# Tuning a minibinder against a DUF3081 protein

The starting design is an 85-residue minibinder that lays its strands, loops and second helix against a DUF3081 domain-containing protein from a BD1-7 clade bacterium. All structures and binding effects described here are computed predictions, not measurements.

Target sequence: MDSRIDIKQALRVYNKVITHGTKHTGDLGHDYTLAGLTAWSDADGYTLMLEDKDAKLTVYFHNKYNVDFHNNFALDQFLEHMDKIDKTDF

Starting design: SVVFLDEMTIDEQIAFLERILAAVERAIAAGGRGAPRVIIYIEDEDLPPDVPQTFYLGDAPLEGLRRNRDNLRRLIEILRRRRAQ

Binder residues Val2, Phe4, Ile39 and Tyr41 cover a target helix bearing Lys8, Leu11, Arg12, Tyr14 and Asn15, while binder Asp6 and Glu7 form salt bridges with that lysine. Binder Gln53, Thr54 and Tyr56 hydrogen-bond to the target's backbone at Phe61 and Gly45. Farther along, binder Asp59 meets target His30, and the binder's second helix reaches target Asp44 and Tyr46.

Each candidate mutates the template, meaning the best binder so far, and is compared with it.

## Glu7→Gln

Q: What happens when this binder loop residue keeps its shape but loses its charge?

A: The modelled interface improves, and Gln7 enters the template. The salt bridge to target Lys8 gives way to a glancing contact. Elsewhere, binder Thr54 gains packing with target Leu11 and a hydrogen bond to target Asn63, and binder Asp59 meets target Tyr32. These gains may outweigh the lost charge pair.

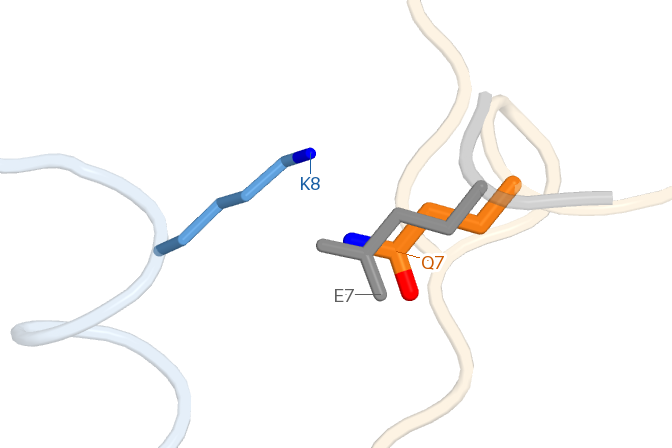
Glu7→Gln beside target Lys8, with the old side chain gray, the new one orange and target residues blue. Only one of the repeated predictions is pictured each time, with dashes for its possible hydrogen bonds; some don't hold up in repeat predictions, and the text doesn't count them.

## Gln7→Phe

Q: How does an aromatic ring fare at the same position?

A: It is inferior by the score, so Gln7 stays. Both side chains only graze target Lys8, and binder Thr54 even gains contact with target Phe61. The contacts don't explain the decline, though a greasy ring with little to bury against may be unfavorable.

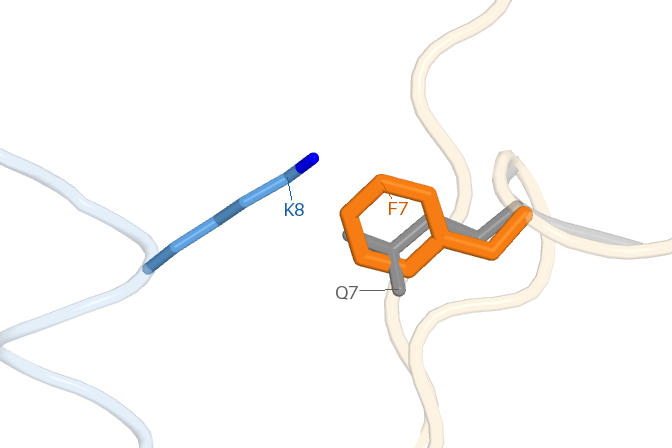
Gln7→Phe beside target Lys8.

## Tyr56→Phe

Q: What does removing this hydroxyl from the binder's third strand do?

A: The modelled interface deteriorates sharply, and the template keeps Tyr56. Tyrosine rests against target Tyr14 and Ile18 and shares a backbone hydrogen bond with target Gly45. Phenylalanine loses those interactions and lies along target Gly45 through Leu48 instead. The hydroxyl may help hold the ring toward the helix, although no hydrogen bond from it to the target is seen.

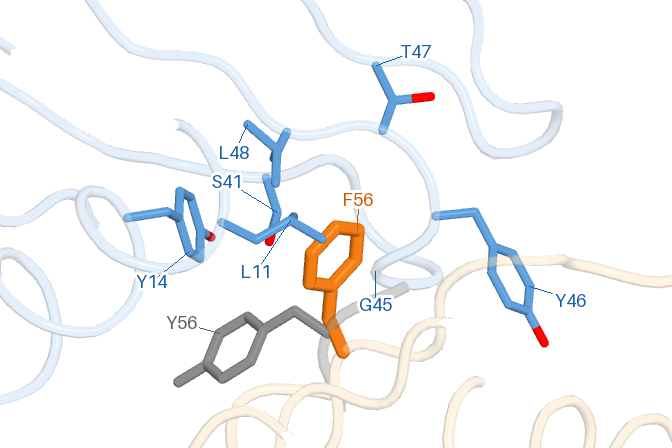
Tyr56→Phe among target residues including Tyr14, Gly45, Tyr46 and Leu48.

## Asp59→Pro

Q: What if proline replaces this binder loop aspartate?

A: The candidate is far less likely to bind, by the model, and is dropped. Asp59 sits against target His30 and Tyr32 and hydrogen-bonds to the latter, whereas proline finds no lasting contact. Binder Arg37 also loses its hydrogen bond to target Ile18, and binder Pro61 leaves target Ala43. Proline lacks a polar side chain and restricts the backbone, so it may distort the loop too.

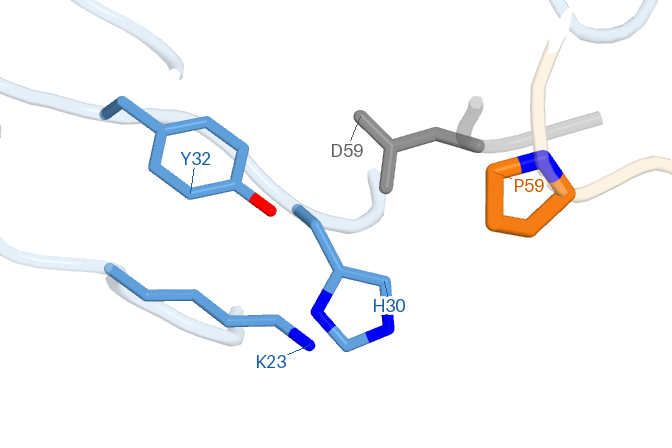
Asp59→Pro with target Lys23, His30 and Tyr32.

## Ile39→His

Q: How does histidine suit this spot on the binder's second strand?

A: It is far inferior by the score, and Ile39 remains. Isoleucine nestles against Leu11, Tyr14 and Asn15 of the target helix. With histidine, the binder cannot be placed reliably, so there are no new contacts to interpret. A flat, polar ring is plausibly a poor fit for this largely hydrophobic patch.

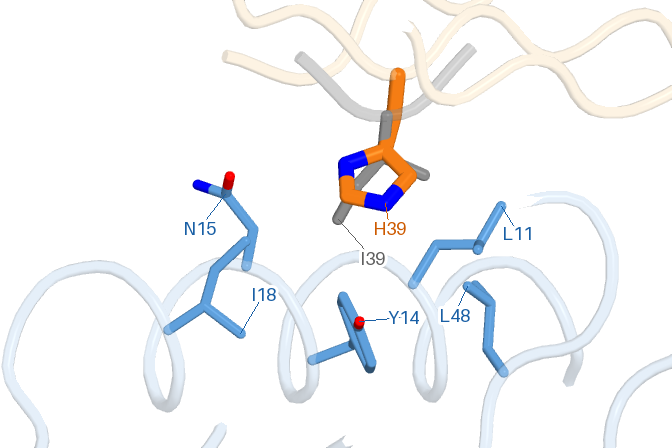
Ile39→His with target Leu11, Tyr14, Asn15, Ile18 and Leu48.

## Tyr56→Ile

Q: What comes of trading this binder tyrosine for a branched aliphatic side chain?

A: The mutation is predicted to destabilize the complex and is not kept. Ile56 retains the backbone hydrogen bond to target Gly45, but leans on target Gly45 and Leu48 instead of Tyr14 and Ile18. Both replacements thus lose the helix contacts, which suggests that these matter. Keeping the backbone bond may be why isoleucine costs less than phenylalanine.

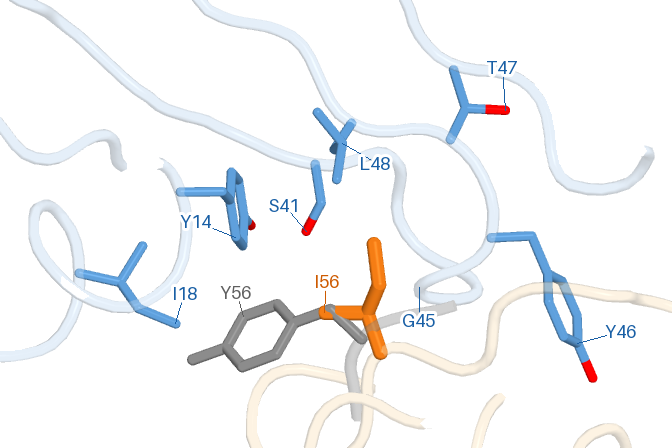
Tyr56→Ile among target residues including Tyr14, Ile18, Gly45 and Leu48.

## Val51→Ile

Q: What does an extra carbon do at this binder loop position?

A: The candidate is superior by the score, and Ile51 joins Gln7 in the template. Valine and isoleucine both just brush target Phe61, so the contacts offer no explanation. An effect on the loop's own packing is one possibility.

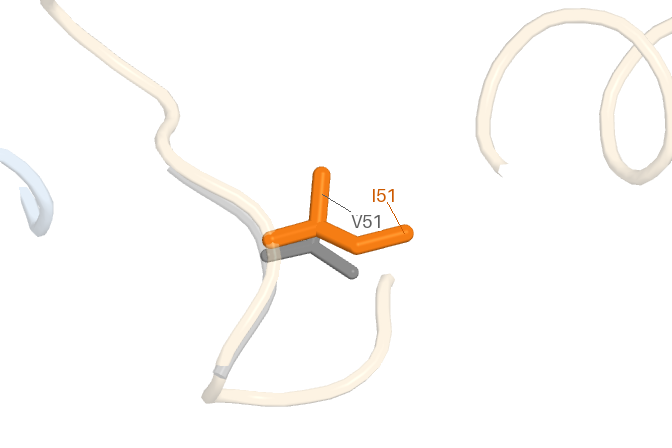
Val51→Ile, with no target residue near enough to draw.

## Asp50→Ser

Q: And if the neighboring binder aspartate becomes a small, neutral serine?

A: This is predicted to destabilize the complex greatly, so Asp50 stays. Aspartate only skims target Phe61, and serine makes no consistent contact. Binder Thr54 loses its hydrogen bond to target Asn63, while gains elsewhere include a salt bridge from binder Glu43 to target Lys8. These mixed changes hardly account for so large a drop; perhaps aspartate helps shape the loop.

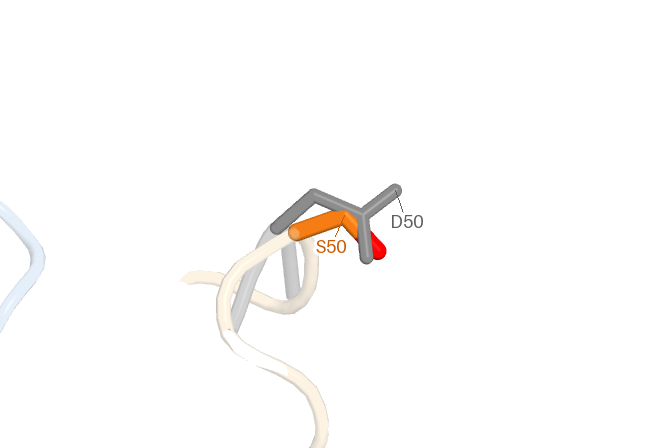
Asp50→Ser, with no target residue within drawing range.

## Pro49→Phe

Q: What follows when this binder loop proline gives way to an aromatic residue?

A: The modelled interface holds level, and the template keeps Pro49. Where proline grazes target Phe61, phenylalanine lies against target His62. Binder Ile39 also gains contact with target Ile18, but binder Asp59 loses its packing with target His30. The changes may cancel out.

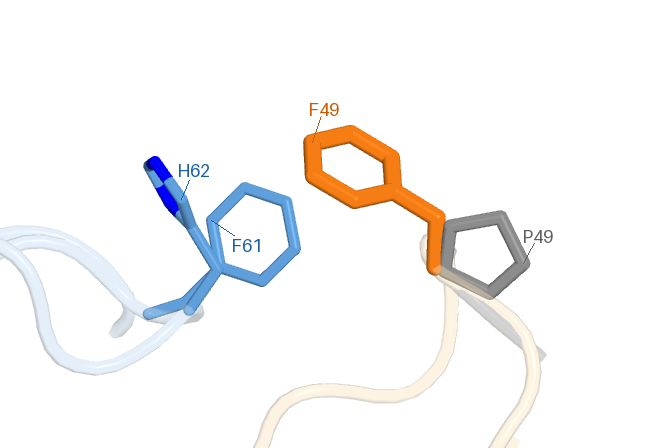
Pro49→Phe with target Phe61 and His62.

## Pro61→Thr

Q: How does threonine compare with proline in the loop after the binder's third strand?

A: It is predicted to stabilize the complex, and Thr61 is carried forward. Threonine keeps proline's packing against target Ala43 and adds a backbone-to-backbone hydrogen bond with it. Proline has no amide hydrogen to donate, so supplying one is a likely reason for the gain. Binder Tyr56 also picks up target Leu48, and binder Arg67 settles against target Tyr46.

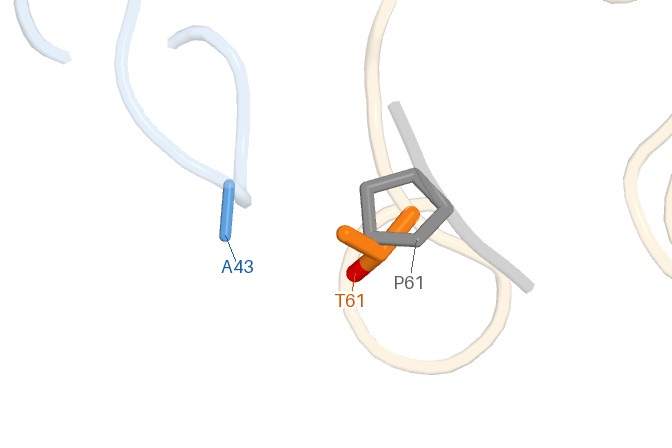
Pro61→Thr beside target Ala43.

## Glu43→Arg

Q: Does reversing the charge of this binder loop residue matter?

A: The candidate is about as likely to bind, by the model, and Glu43 stays. Both side chains make only marginal contact with target Asn63, which probably explains why either charge is tolerated.

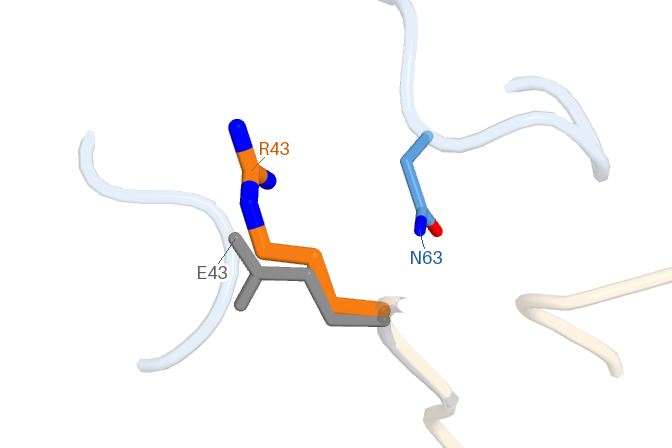
Glu43→Arg beside target Asn63.

## Gln7→Asn

Q: What is the effect of shortening this binder amide?

A: The result is comparable by the score, so Gln7 is retained. Asparagine, like glutamine, scarcely reaches target Lys8. Taken with glutamate and phenylalanine, this suggests that the position prefers a neutral polar group, with length mattering little.

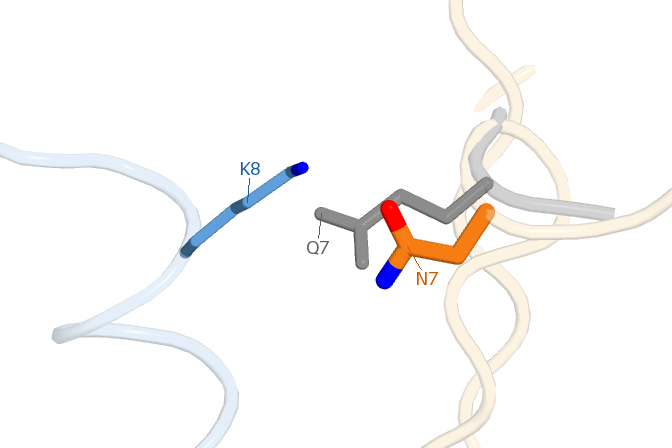
Gln7→Asn beside target Lys8.

## Gln53→Asp

Q: How does a short acid behave just before the binder's third strand?

A: Predicted stability is essentially unchanged, and Gln53 stays. Binder positions 53 and 54 lose their backbone hydrogen bonds to target Phe61, and binder Ile42 and Thr54 lose their bonds to target Asn63. In exchange, Asp53 sits against target His62 and hydrogen-bonds to its backbone and side chain. This alternative polar network appears to compensate.

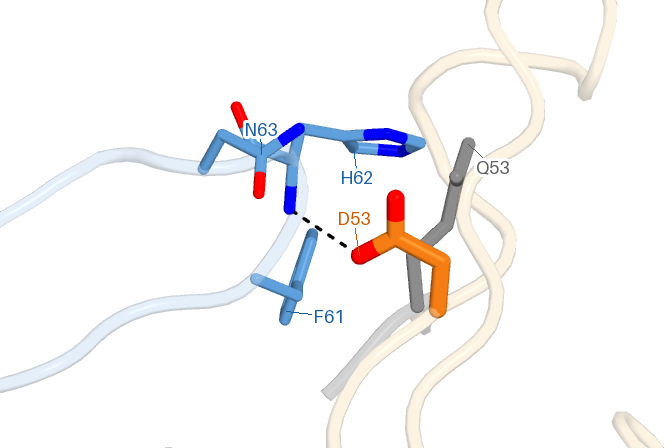
Gln53→Asp with target Phe61, His62 and Asn63.

## Ala60→Ser

Q: What does adding a hydroxyl to this binder loop alanine do?

A: The modelled interface is about as good as before, leaving Ala60 in place. Alanine lightly touches target Ala43 and Asp44, whereas serine hydrogen-bonds to the Ala43 backbone. Meanwhile, binder Arg67 loses its packing with target Tyr46. That loss, or the cost of taking a hydroxyl out of water, may offset the new bond.

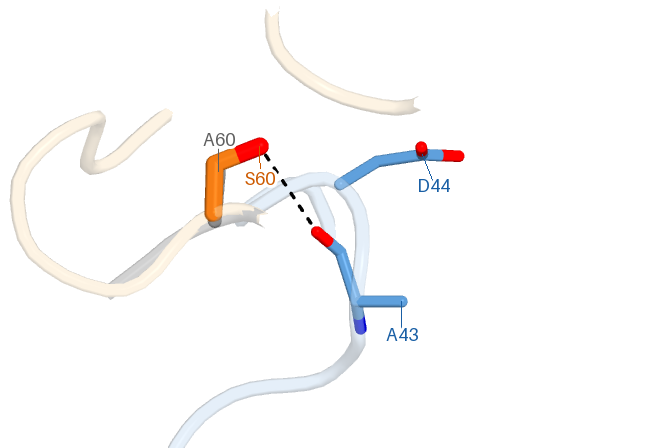
Ala60→Ser with target Ala43 and Asp44.

## Ile51→Phe

Q: What happens when this binder side chain grows again?

A: The candidate is less likely to bind, by the model, so Ile51 remains. Isoleucine brushes target Phe61, and the ring adds only a faint touch on target His62. Binder Arg37 gains packing with target Tyr32, while binder Arg67 loses it with target Tyr46. No clear cause emerges, but bulk alone does not seem to be what this position rewards.

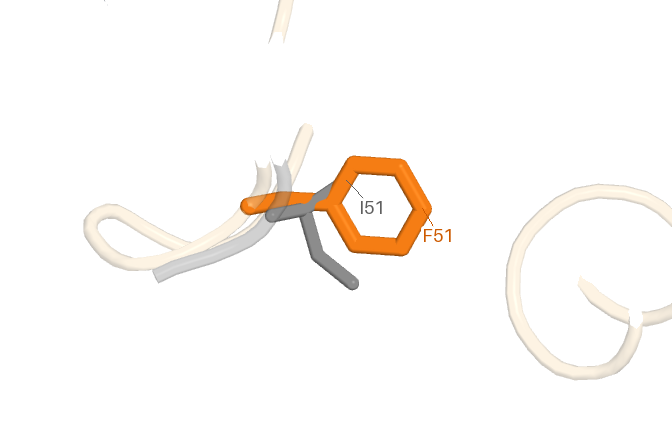
Ile51→Phe, with no target residue close enough to show.

## Ser1→Tyr

Q: How does a large aromatic residue fare at the binder's N-terminus?

A: It roughly ties by the score, and Ser1 stays. Either residue hydrogen-bonds to target Asn15 through its backbone, so the side chain probably has little influence.

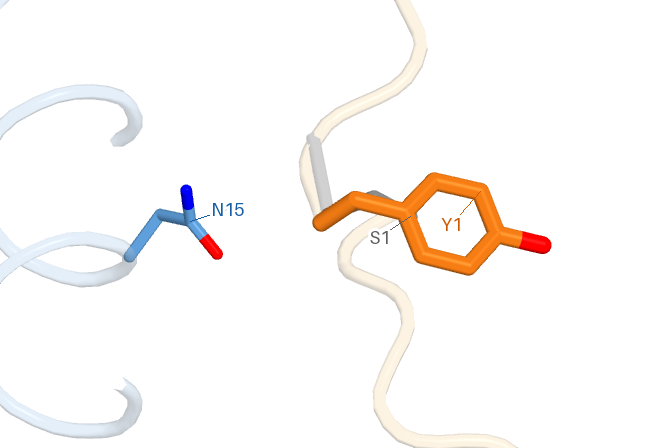
Ser1→Tyr beside target Asn15.

## Pro49→Leu

Q: What does leucine do in place of this binder proline?

A: The predicted effect is neutral, and the template is unchanged. In place of proline's slight contact with target Phe61, leucine rests on target His62 and bonds to it through the binder backbone. As with phenylalanine here, reaching that histidine brings no net benefit.

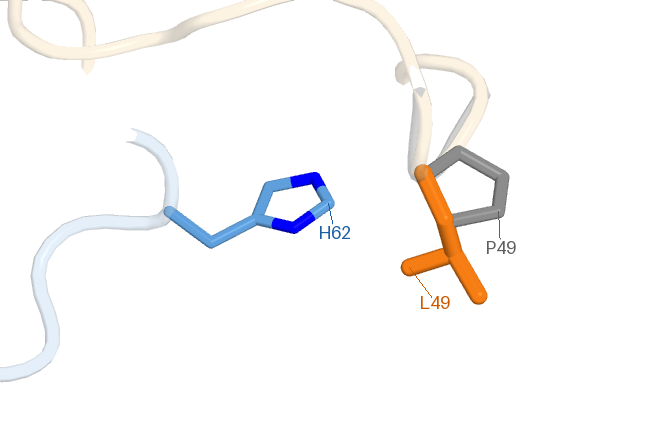
Pro49→Leu beside target His62.

## Gln53→Tyr

Q: What if tyrosine takes over from this binder glutamine?

A: The modelled interface deteriorates severely, and Gln53 is kept. Tyrosine lies against target His62 and Asn63. As with aspartate, the backbone pairing with target Phe61 disappears, along with the bonds from binder Ile42 and Thr54 to target Asn63. Other binder residues form new hydrogen bonds, but Tyr53 lacks aspartate's direct bonds to target His62, which may explain the difference.

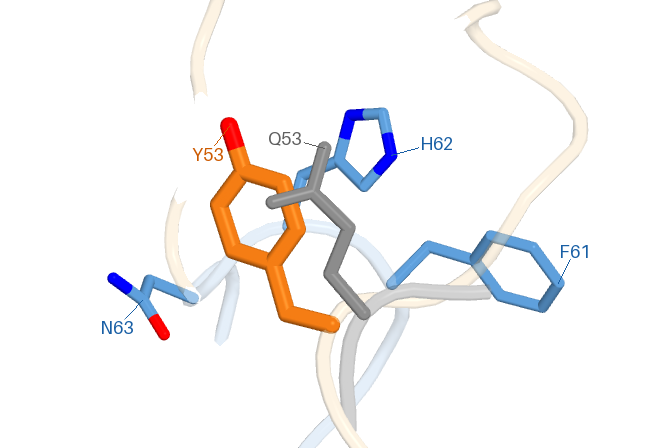
Gln53→Tyr with target Phe61, His62 and Asn63.

## The final design: Glu7→Gln/Val51→Ile/Pro61→Thr

The best design carries Glu7→Gln/Val51→Ile/Pro61→Thr. It is far superior to the start by the score, and its interface is predicted with confidence.

Final sequence: SVVFLDQMTIDEQIAFLERILAAVERAIAAGGRGAPRVIIYIEDEDLPPDIPQTFYLGDATLEGLRRNRDNLRRLIEILRRRRAQ

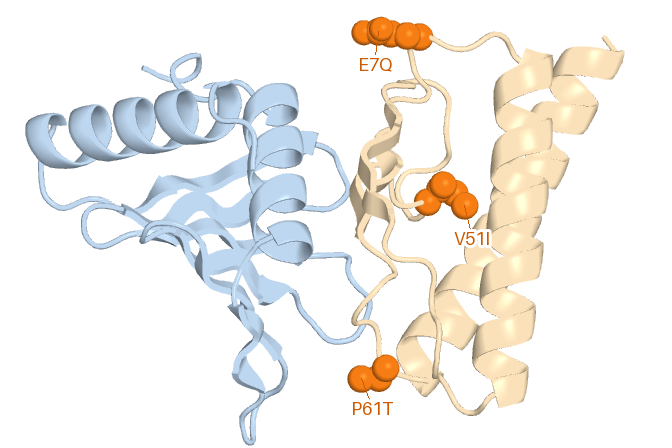
The final complex, with the target pale blue, the binder pale orange and the side chains from Glu7→Gln/Val51→Ile/Pro61→Thr as orange spheres.

## What this target wants from a binder

The predictions favor hydrophobic cover for the target helix, with an aliphatic isoleucine at binder position 39 and tyrosine at 56, reaching target Tyr14 and Ile18. Binder Phe4 and Tyr41 extend that cover, and binder Arg67, Asn68 and Asn71 give target Asp44 and Tyr46 polar partners, though these supporting positions are untested.

They also favor well-placed hydrogen bonds: binder Asp59 with target Tyr32, the backbone of binder Thr61 with target Ala43, and the backbone of binder Gln53 and Thr54 with target Phe61. At the binder's rim, the preferences are a neutral amide at 7, aspartate at 50 and isoleucine at 51, despite their sparse contacts.

By the model, a binder should avoid histidine at 39, serine at 50, tyrosine at 53, isoleucine at 56, proline at 59, and phenylalanine at 7, 51 or 56. Binder positions 1, 43, 49 and 60 tolerate the mutations tried, and 53 accepts aspartate, but a new contact alone is no guarantee of stronger predicted binding.